# Minibinder variants against a bacterial acetyltransferase

Sequence of the target, a bacterial acetyltransferase: MILETPRLILRPFRGKDVERFAELMANRDFMRFSLGPYTREQTQGVLQKFFSWTQAGLPSQFAVIFRRNNELIGYCGFLHQEVDGRSEIEIGYRLHPDYWNRGLASEAAQAVRSHAFRDLSLPKVISLIHPDNIASRRVAEKNGMKIERETVFRGFPTLVFAITREQWLAEGGAG

Starting binder: MSELMRKIEEIISAEKVDYEELVNLLQDNQDALQKLEKEPGRAEVAETLKKIAAENGRSDQQLHYALTGSGYN

Modelled complex:
């Protein structure tokens, strides 16, 4: 499945993306909300996880392509989480630092959210956000998500932002 | 106790913690880390991980996202 926005193409990852994806994952700022950059081998493992979700018939991550220069600039899509004993589908993203603060992350996430509700008929999507991550909370709010609950996830205080398909439809289904 | 939990405890219990080894272990095993949420003693390990990360200039947010690979970024 390929998703298109005014400035982006979101497509499935391919095995040949590993070289460019490894460059992104080795970038310290791209990985700024992690313990450090990834090795090429760790990046190959991430790609195999994305492929394994697709092979299992589950929604996965999209490669985010910037139309103007046809460059892979990051990823946006779905993660599969178990939170408080329940299976949840989460939307997440990372973009190269040169593409921050241009509305591109919100543009990608809105397309993925519309895909989730329109094409996949998912009942709900979430985002797991650390309370101190003000920027991510703001993006979630701009995408119509509300705090469903607060919990402890993997040992950390975590806000569970959510939006249901019913809520998305009530807002006009605009994404 | 899971094998991953034992490895984490060995690394964090060392007199000098090898931070690069710890980071690689966590980054190599993100999916398996979900299973640790059910292990006895996970709260103590999580607190120790936060302390070690802070000593190496990492915030709670960085550890949270490293373990989940999630969020708007």
């Amino acid at each position: 499945m390929i998703l298109e926005t005014p400035r982006l193409i979101l497509r499935p990852f391919r095995g040949k993306d590993v070289e460019r994806f490894a460059e992104l994952m080795a970038n310290r700022d791209f990985m700024r909300f992690s313990l450090g950059p990834y090795t090429r081998e760790q990046t190959q493992g991430v790609l195999q996880k994305f492929f394994s979700w697709t092979q299992a018939g589950l929604p996965s991550q999209f490669a985010v392509i910037f139309r103007r220069n046809n460059e892979l600039i990051g990823y946006c899509g779905f993660l599969h989480q178990e939170v408080d004993g329940r299976s949840e589908i989460e939307i997440g993203y990372r973009l190269h630092p040169d593409y921050w603060n241009r509305g591109l992350a919100s543009e990608a996430a809105q397309a993925v959210r519309s895909h989730a509700f329109r094409d996949l008929s998912l009942p709900k999507v979430i985002s797991l956000i650390h309370p101190d991550n003000i920027a991510s909370r703001r993006v979630a709010e701009k995408n119509g998500m509300k705090i469903e609950r607060e919990t402890v996830f993997r040992g950390f205080p975590t806000l569970v932002f959510a939006i249901t398909r019913e809520q998305w439809l009530a807002e006009g289904g605009a994404g | 106790m899971s094998e991953l939990m034992r490895k984490i405890e060995e690394i964090i219990s060392a007199e000098k913690v090898d931070y690069e080894e710890l980071v690689n272990l966590l980054q190599d095993n993100q999916d398996a880390l979900q299973k640790l949420e059910k292990e006895p003693g996970r709260a103590e390990v999580a607190e120790t991980l936060k302390k070690i990360a802070a000593e190496n200039g990492r915030s709670d947010q960085q550890l949270h996202y490293a373990l989940t690979g999630s969020g708007y970024n």

Every structure here is predicted, and every binding outcome is inferred from those structures rather than measured.

## 1. T68S and Y72K

In the starting binder, the first baseline, T68 touches target F153, while Y72 lies against target I91, Y93 and I129 and hydrogen-bonds to S127 and S136. Predicted binding is greatly reduced, and both edits are dropped. The mutant has no reliable pose, so its contacts cannot explain the loss.

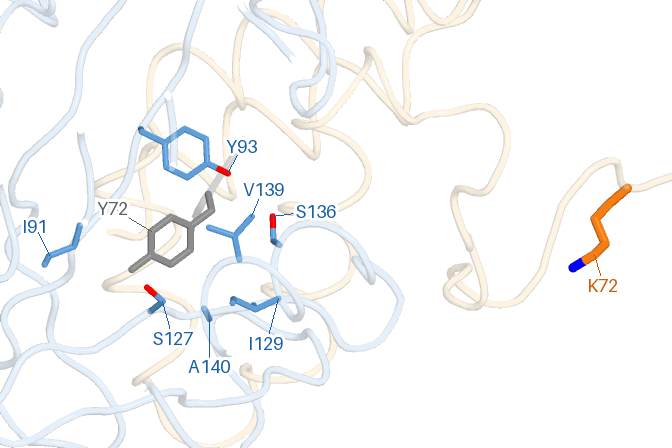
Y72K overlaid on the baseline pose, with the old side chain gray, the new one orange, and target residues including Y93, S127 and I129 blue. Only one of the repeated predictions is pictured each time, with dashes for its possible hydrogen bonds; some don't hold up in repeat predictions, and the text doesn't count them.

## 2. Q27M, L63I and N73D

Binder Q27 contacts target Y38 and Q42, L63 rests on target L35 and F156, and N73 meets target F33 and R94. This mutant is a poorer predicted binder and is set aside. Its placement is uncertain, and no single edit can be blamed.

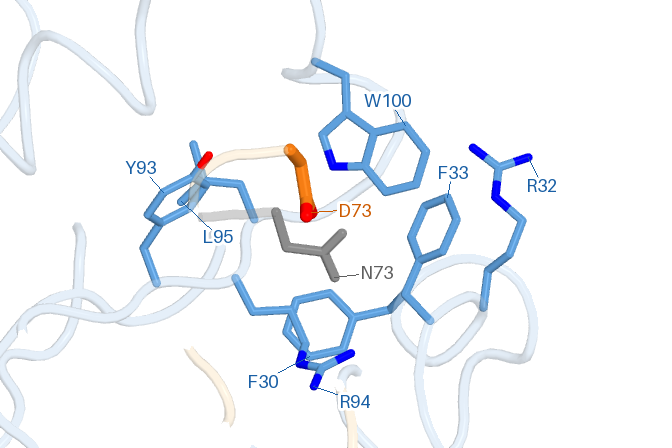
N73D among target F33, Y93, R94 and W100.

## 3. Q62D, H64I and N73Y

Binder Q62 touches target R32 and F33, H64 contacts target H130, F156 and T158, and N73 sits against target F33 and R94. The modelled interaction gets weaker, so the baseline stays. Without a dependable pose, the cause remains open.

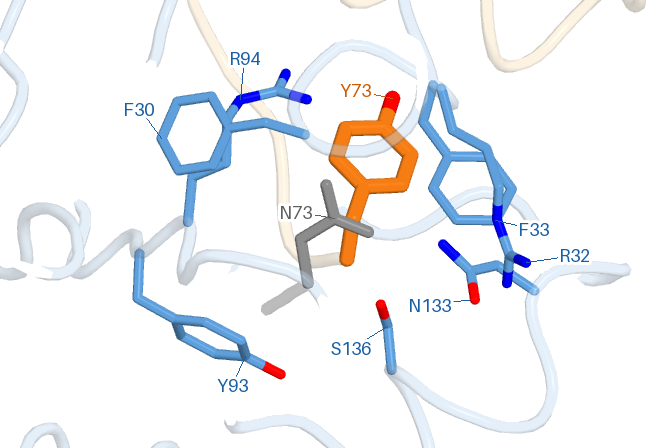
N73Y with target R32, F33, Y93 and R94.

## 4. L67V and Y72E

Binder L67 leans on target F156 and makes a backbone hydrogen bond to R154, while Y72 occupies the site around target Y93 and S127. The predicted effect is negative, and neither edit is kept. No trustworthy pose emerges. Glutamate might be repelled by target E90, but L67V could also be responsible.

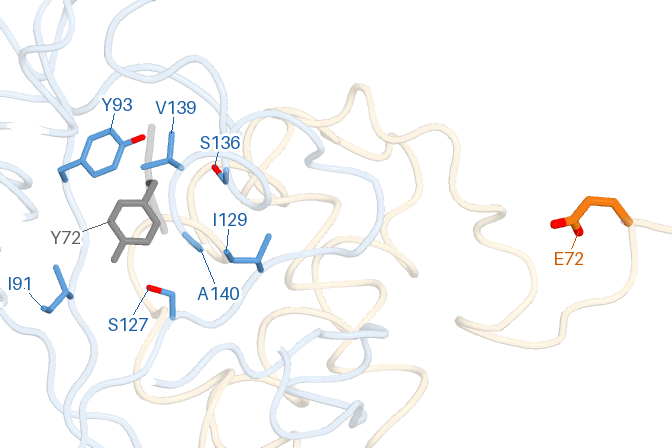
Y72E overlaid on the baseline pose, beside target I91, Y93, S127 and I129.

## 5. E37D and H64Y

Binder E37 touches target F153 and forms a salt bridge with R154. Binder H64 lies against target H130 and F156 and hydrogen-bonds to T158. Predicted binding is improved, and both edits join the baseline.

D37 retains a hydrogen bond to the target R154 backbone. Y64 keeps the histidine's neighbors and reaches the backbone of target L128. The longer aromatic side chain may fill this site better, though its effect is not isolated.

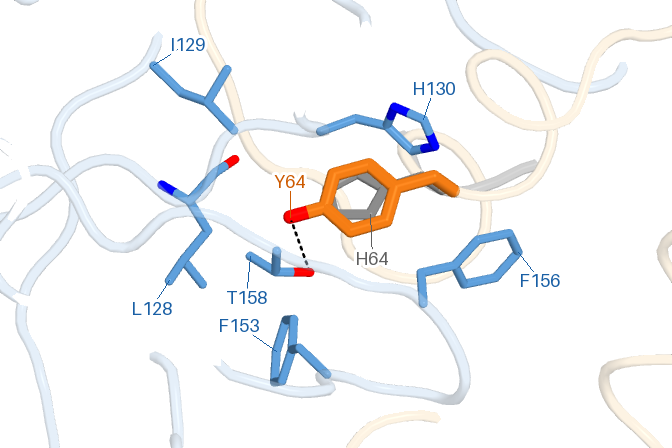
H64Y amid target L128, H130, F156 and T158.

## 6. K50Y and Y72L

Binder K50 touches target F156 and hydrogen-bonds to the G155 backbone. Binder Y72 contacts target Y93, S127, S136, V139 and A140. The result is a poorer predicted binder, which is discarded. Its pose is unresolved, but the loss of polar contacts at either position is a plausible cause.

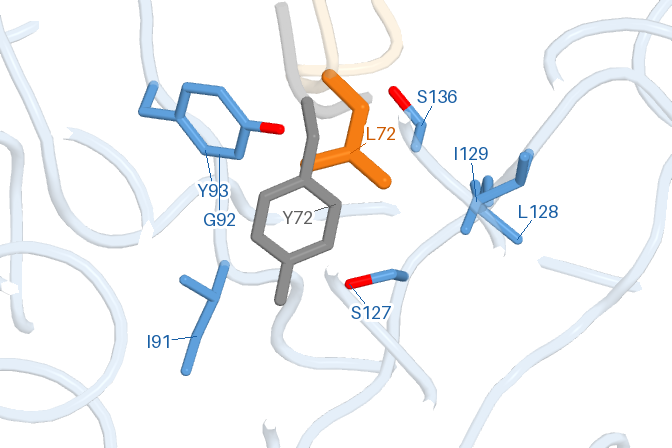
Y72L near target Y93, S127, I129 and S136.

## 7. R58M

Binder R58, in a loop, rests on target L35 and hydrogen-bonds to its backbone, close to the like charge of target R28. Predicted binding is essentially unchanged, and arginine stays. M58 still touches L35 but lacks the hydrogen bond, a loss that may offset any relief from repulsion.

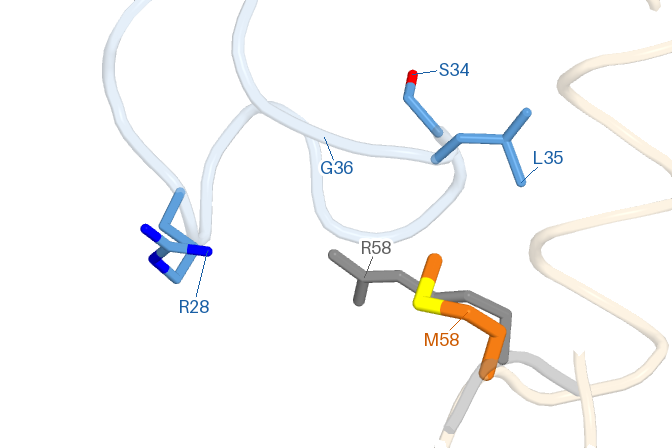
R58M beside target R28 and L35.

## 8. Q34M and L63F

Binder Q34 contacts target R154 and the H80 backbone, and L63 sits against target L35 and F156. The predicted effect is about neutral, so neither edit is adopted. M34 keeps only the R154 contact, while F63 meets the same partners as leucine, suggesting that this nonpolar patch accepts either side chain.

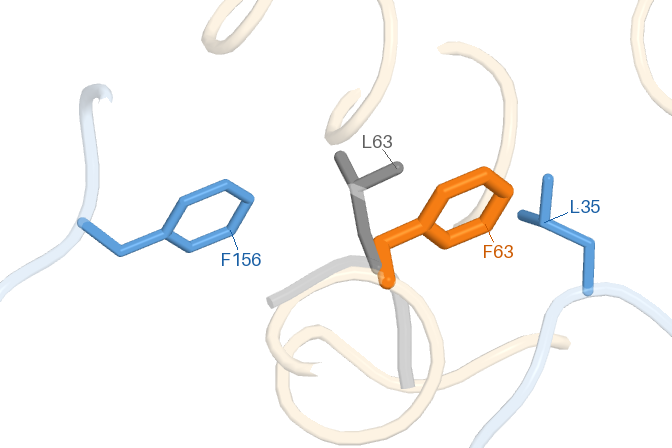
L63F with target L35 and F156.

## 9. T68S

Binder T68, in the last helix, touches target F153 and R154 and makes a backbone hydrogen bond to Q81. The modelled interaction gets much stronger, and S68 is carried forward.

Serine keeps the Q81 and F153 contacts. Meanwhile, binder Y64 reaches target F153, L67 shifts from target F156 onto R154, and Y72 hydrogen-bonds to target E90. Removing a methyl group may let the helix settle more closely. Mutant 1 also contained T68S, so its value appears to depend on the surrounding sequence.

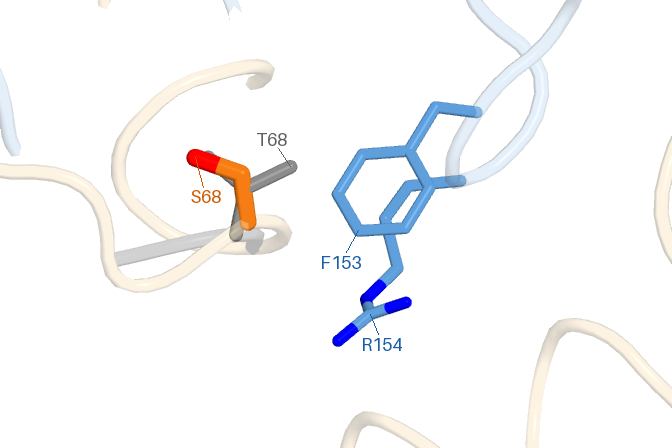
T68S next to target F153 and R154.

## 10. R58K and Y72K

Binder R58 contacts target L35. Binder Y72 hydrogen-bonds to target E90, S127 and the I91 backbone, and lies along G92 and Y93. This mutant is a better predicted binder and becomes the baseline.

K58 stays on L35. K72 forms a salt bridge with E90, keeps the S127 hydrogen bond and pairs its backbone with that of Y93. The new charge pair may explain the gain, although R58K could contribute. S68 and K72, unfavorable together in mutant 1, are now both present, perhaps accommodated by the edits at binder positions 37, 58 or 64.

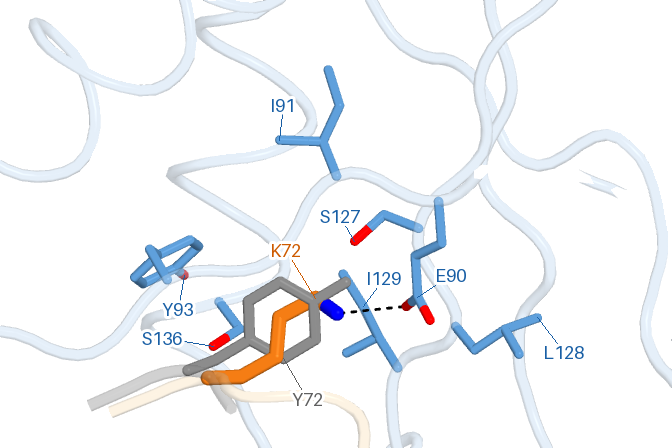
Y72K among target E90, Y93, S127 and I129.

## 11. Y19F, L36F and A46V

Binder Y19 only grazes target L35, L36 has no consistent partner, and A46 brushes target R154 and G155. The predicted effect is positive, and all three edits are retained. F36 now rests on R154 and V46 on G155, while F19 remains peripheral. The added nonpolar bulk probably fills space around this target loop, though the individual contributions are unknown.

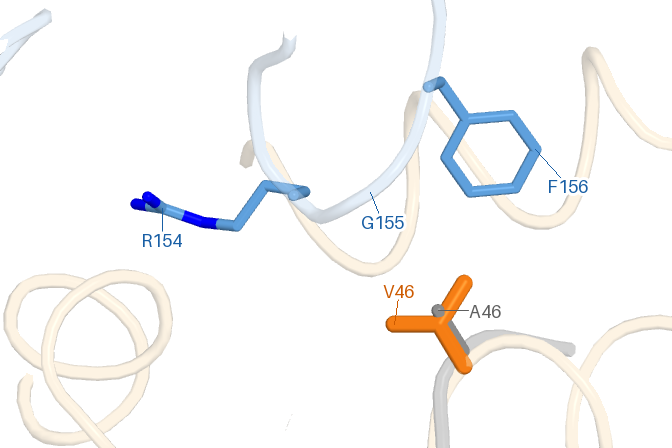
A46V facing target R154, G155 and F156.

## 12. Y65L

Binder Y65 lies against target F33, H130 and N133, hydrogen-bonding to N133 and the H130 backbone. Predicted binding is reduced, so tyrosine remains. L65 touches only F33, and probably lacks the reach and hydroxyl needed to bridge the two target loops.

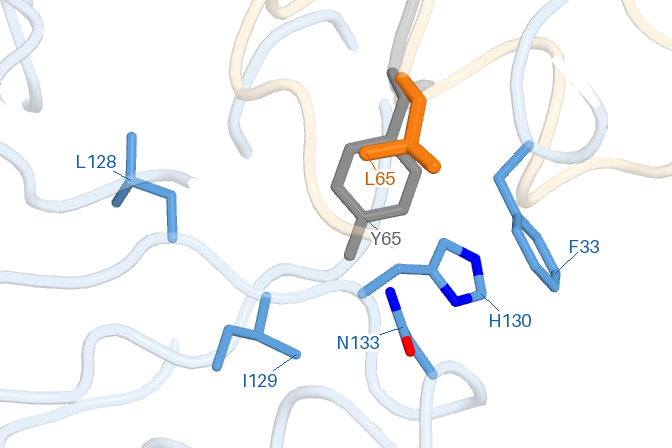
Y65L with target F33, H130 and N133.

## 13. Y65H and N73T

Binder Y65 links target F33 with H130 and N133. Binder N73 touches target R94 and W100, and its hydrogen-bond partners include the F30 and L95 backbones. The modelled interaction gets weaker, and the baseline holds.

H65 contacts only F33, as leucine did. T73 retains backbone pairing with target Y93 but loses the bonds to F30 and L95. Either set of losses could account for the decline.

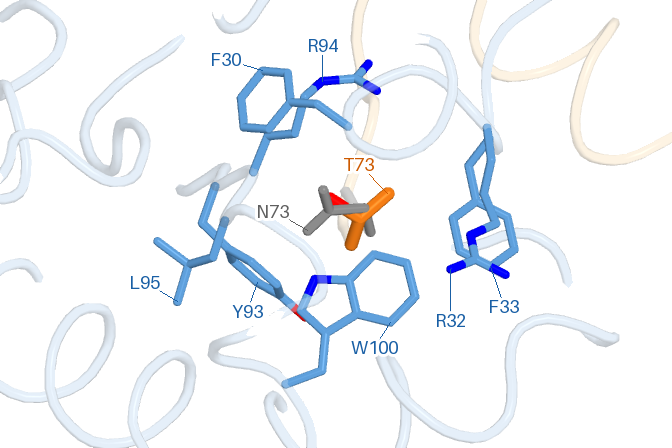
N73T surrounded by target F30, F33, Y93, L95 and W100.

## 14. Y64F and G71P

Binder Y64 sits among target H130, F153 and F156 and hydrogen-bonds to T158, while G71 pairs with the target Y93 backbone. Predicted binding stays about level, and neither edit is kept.

F64 preserves the ring contacts and adds target L128, suggesting that the ring matters more than the hydroxyl. P71 keeps the backbone pairing and gains neighbors including target Y75 and L79, which could mask a cost from Y64F.

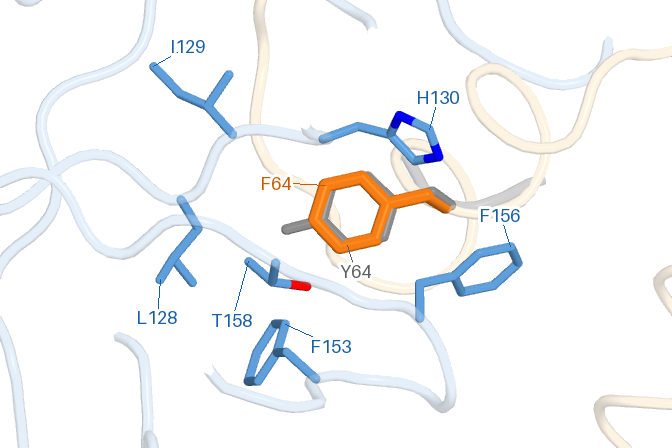
Y64F amid target L128, H130, F153, F156 and T158.

## 15. L26Y

Binder L26, in the second helix, makes only glancing contact with target L35. The mutant is a poorer predicted binder and is not retained. Y26 settles onto L35, but binder G71, K72 and N73 all lose their backbone bonds to target Y93. The larger ring may shift the binder enough to disturb its tail.

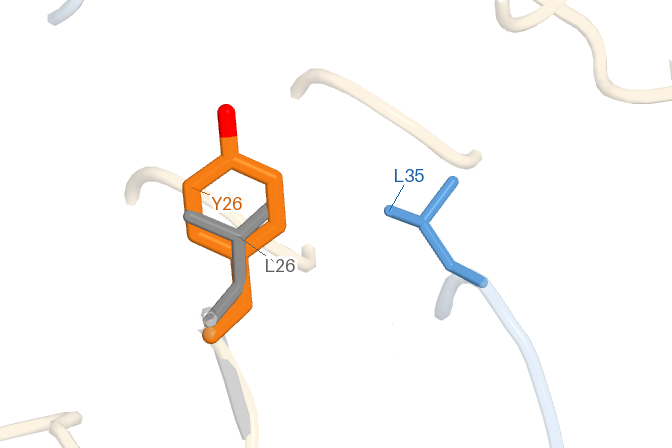
L26Y beside target L35.

## 16. K38A

Binder K38, in the third helix, forms a salt bridge with target E82. The modelled interaction is about as strong as before, and lysine stays. A38 has no lasting target contact, which suggests that this salt bridge contributes little.

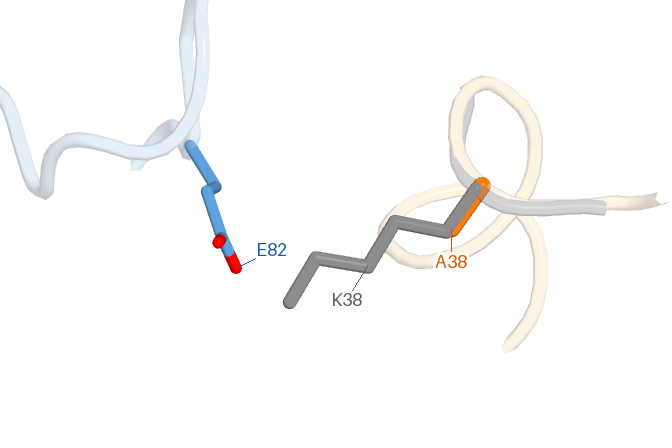
K38A with target E82.

## 17. D31Y and K50F

Binder D31 just reaches target K49, and binder K50 lies against target F156. Predicted binding is sharply reduced, leaving the baseline in place.

Y31 meets target V46, K49 and W53, but binder F50 has no stable partner. In the tail, binder S70 loses its bond to target L128, and N73 rearranges. Either the new bulk at position 31 or the lost lysine contact could be displacing the binder.

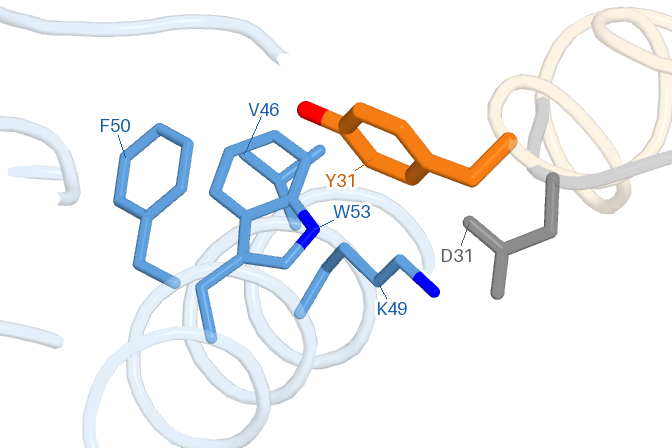
D31Y near target V46, K49 and W53.

## The final design

The best predicted binder is mutant 11, which carries Y19F, L36F, E37D, A46V, R58K, H64Y, T68S and Y72K. Its interface is modelled with confidence, and its predicted binding is far better than that of the start.

Final sequence: MSELMRKIEEIISAEKVDFEELVNLLQDNQDALQKFDKEPGRAEVVETLKKIAAENGKSDQQLYYALSGSGKN

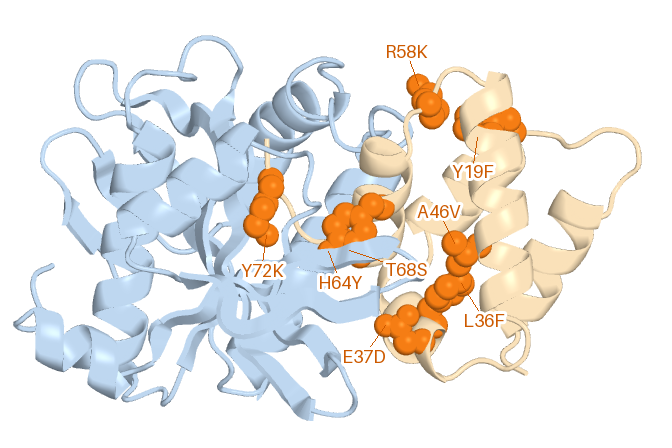
The final complex, with the target pale blue, the binder pale orange and side chains that differ from the start as orange spheres.

## What this target wants from a binder

The predictions favor an interface carried by the binder's last helix and tail. In the helix, they favor a nonpolar residue at 63 against target L35 and F156, an aromatic ring at 64 among target H130, F153 and F156, and tyrosine at 65 to bridge target F33 and N133. A small serine at 68 gives the clearest single gain, in a binder already carrying D37 and Y64.

In the tail, the favored arrangement has lysine at 72 beside target E90, asparagine at 73, and backbone pairing with target Y93. Binder F36, D37, V46 and K50 add support around target R154 to F156, although none is tested alone.

The predictions argue against leucine or histidine at 65 and tyrosine at 26. Every mutant replacing binder K50 or N73 is also a poorer predicted binder, though each carries other edits. Added bulk appears to help around target R154 and G155, but is best avoided where it disturbs the tail's hydrogen bonds.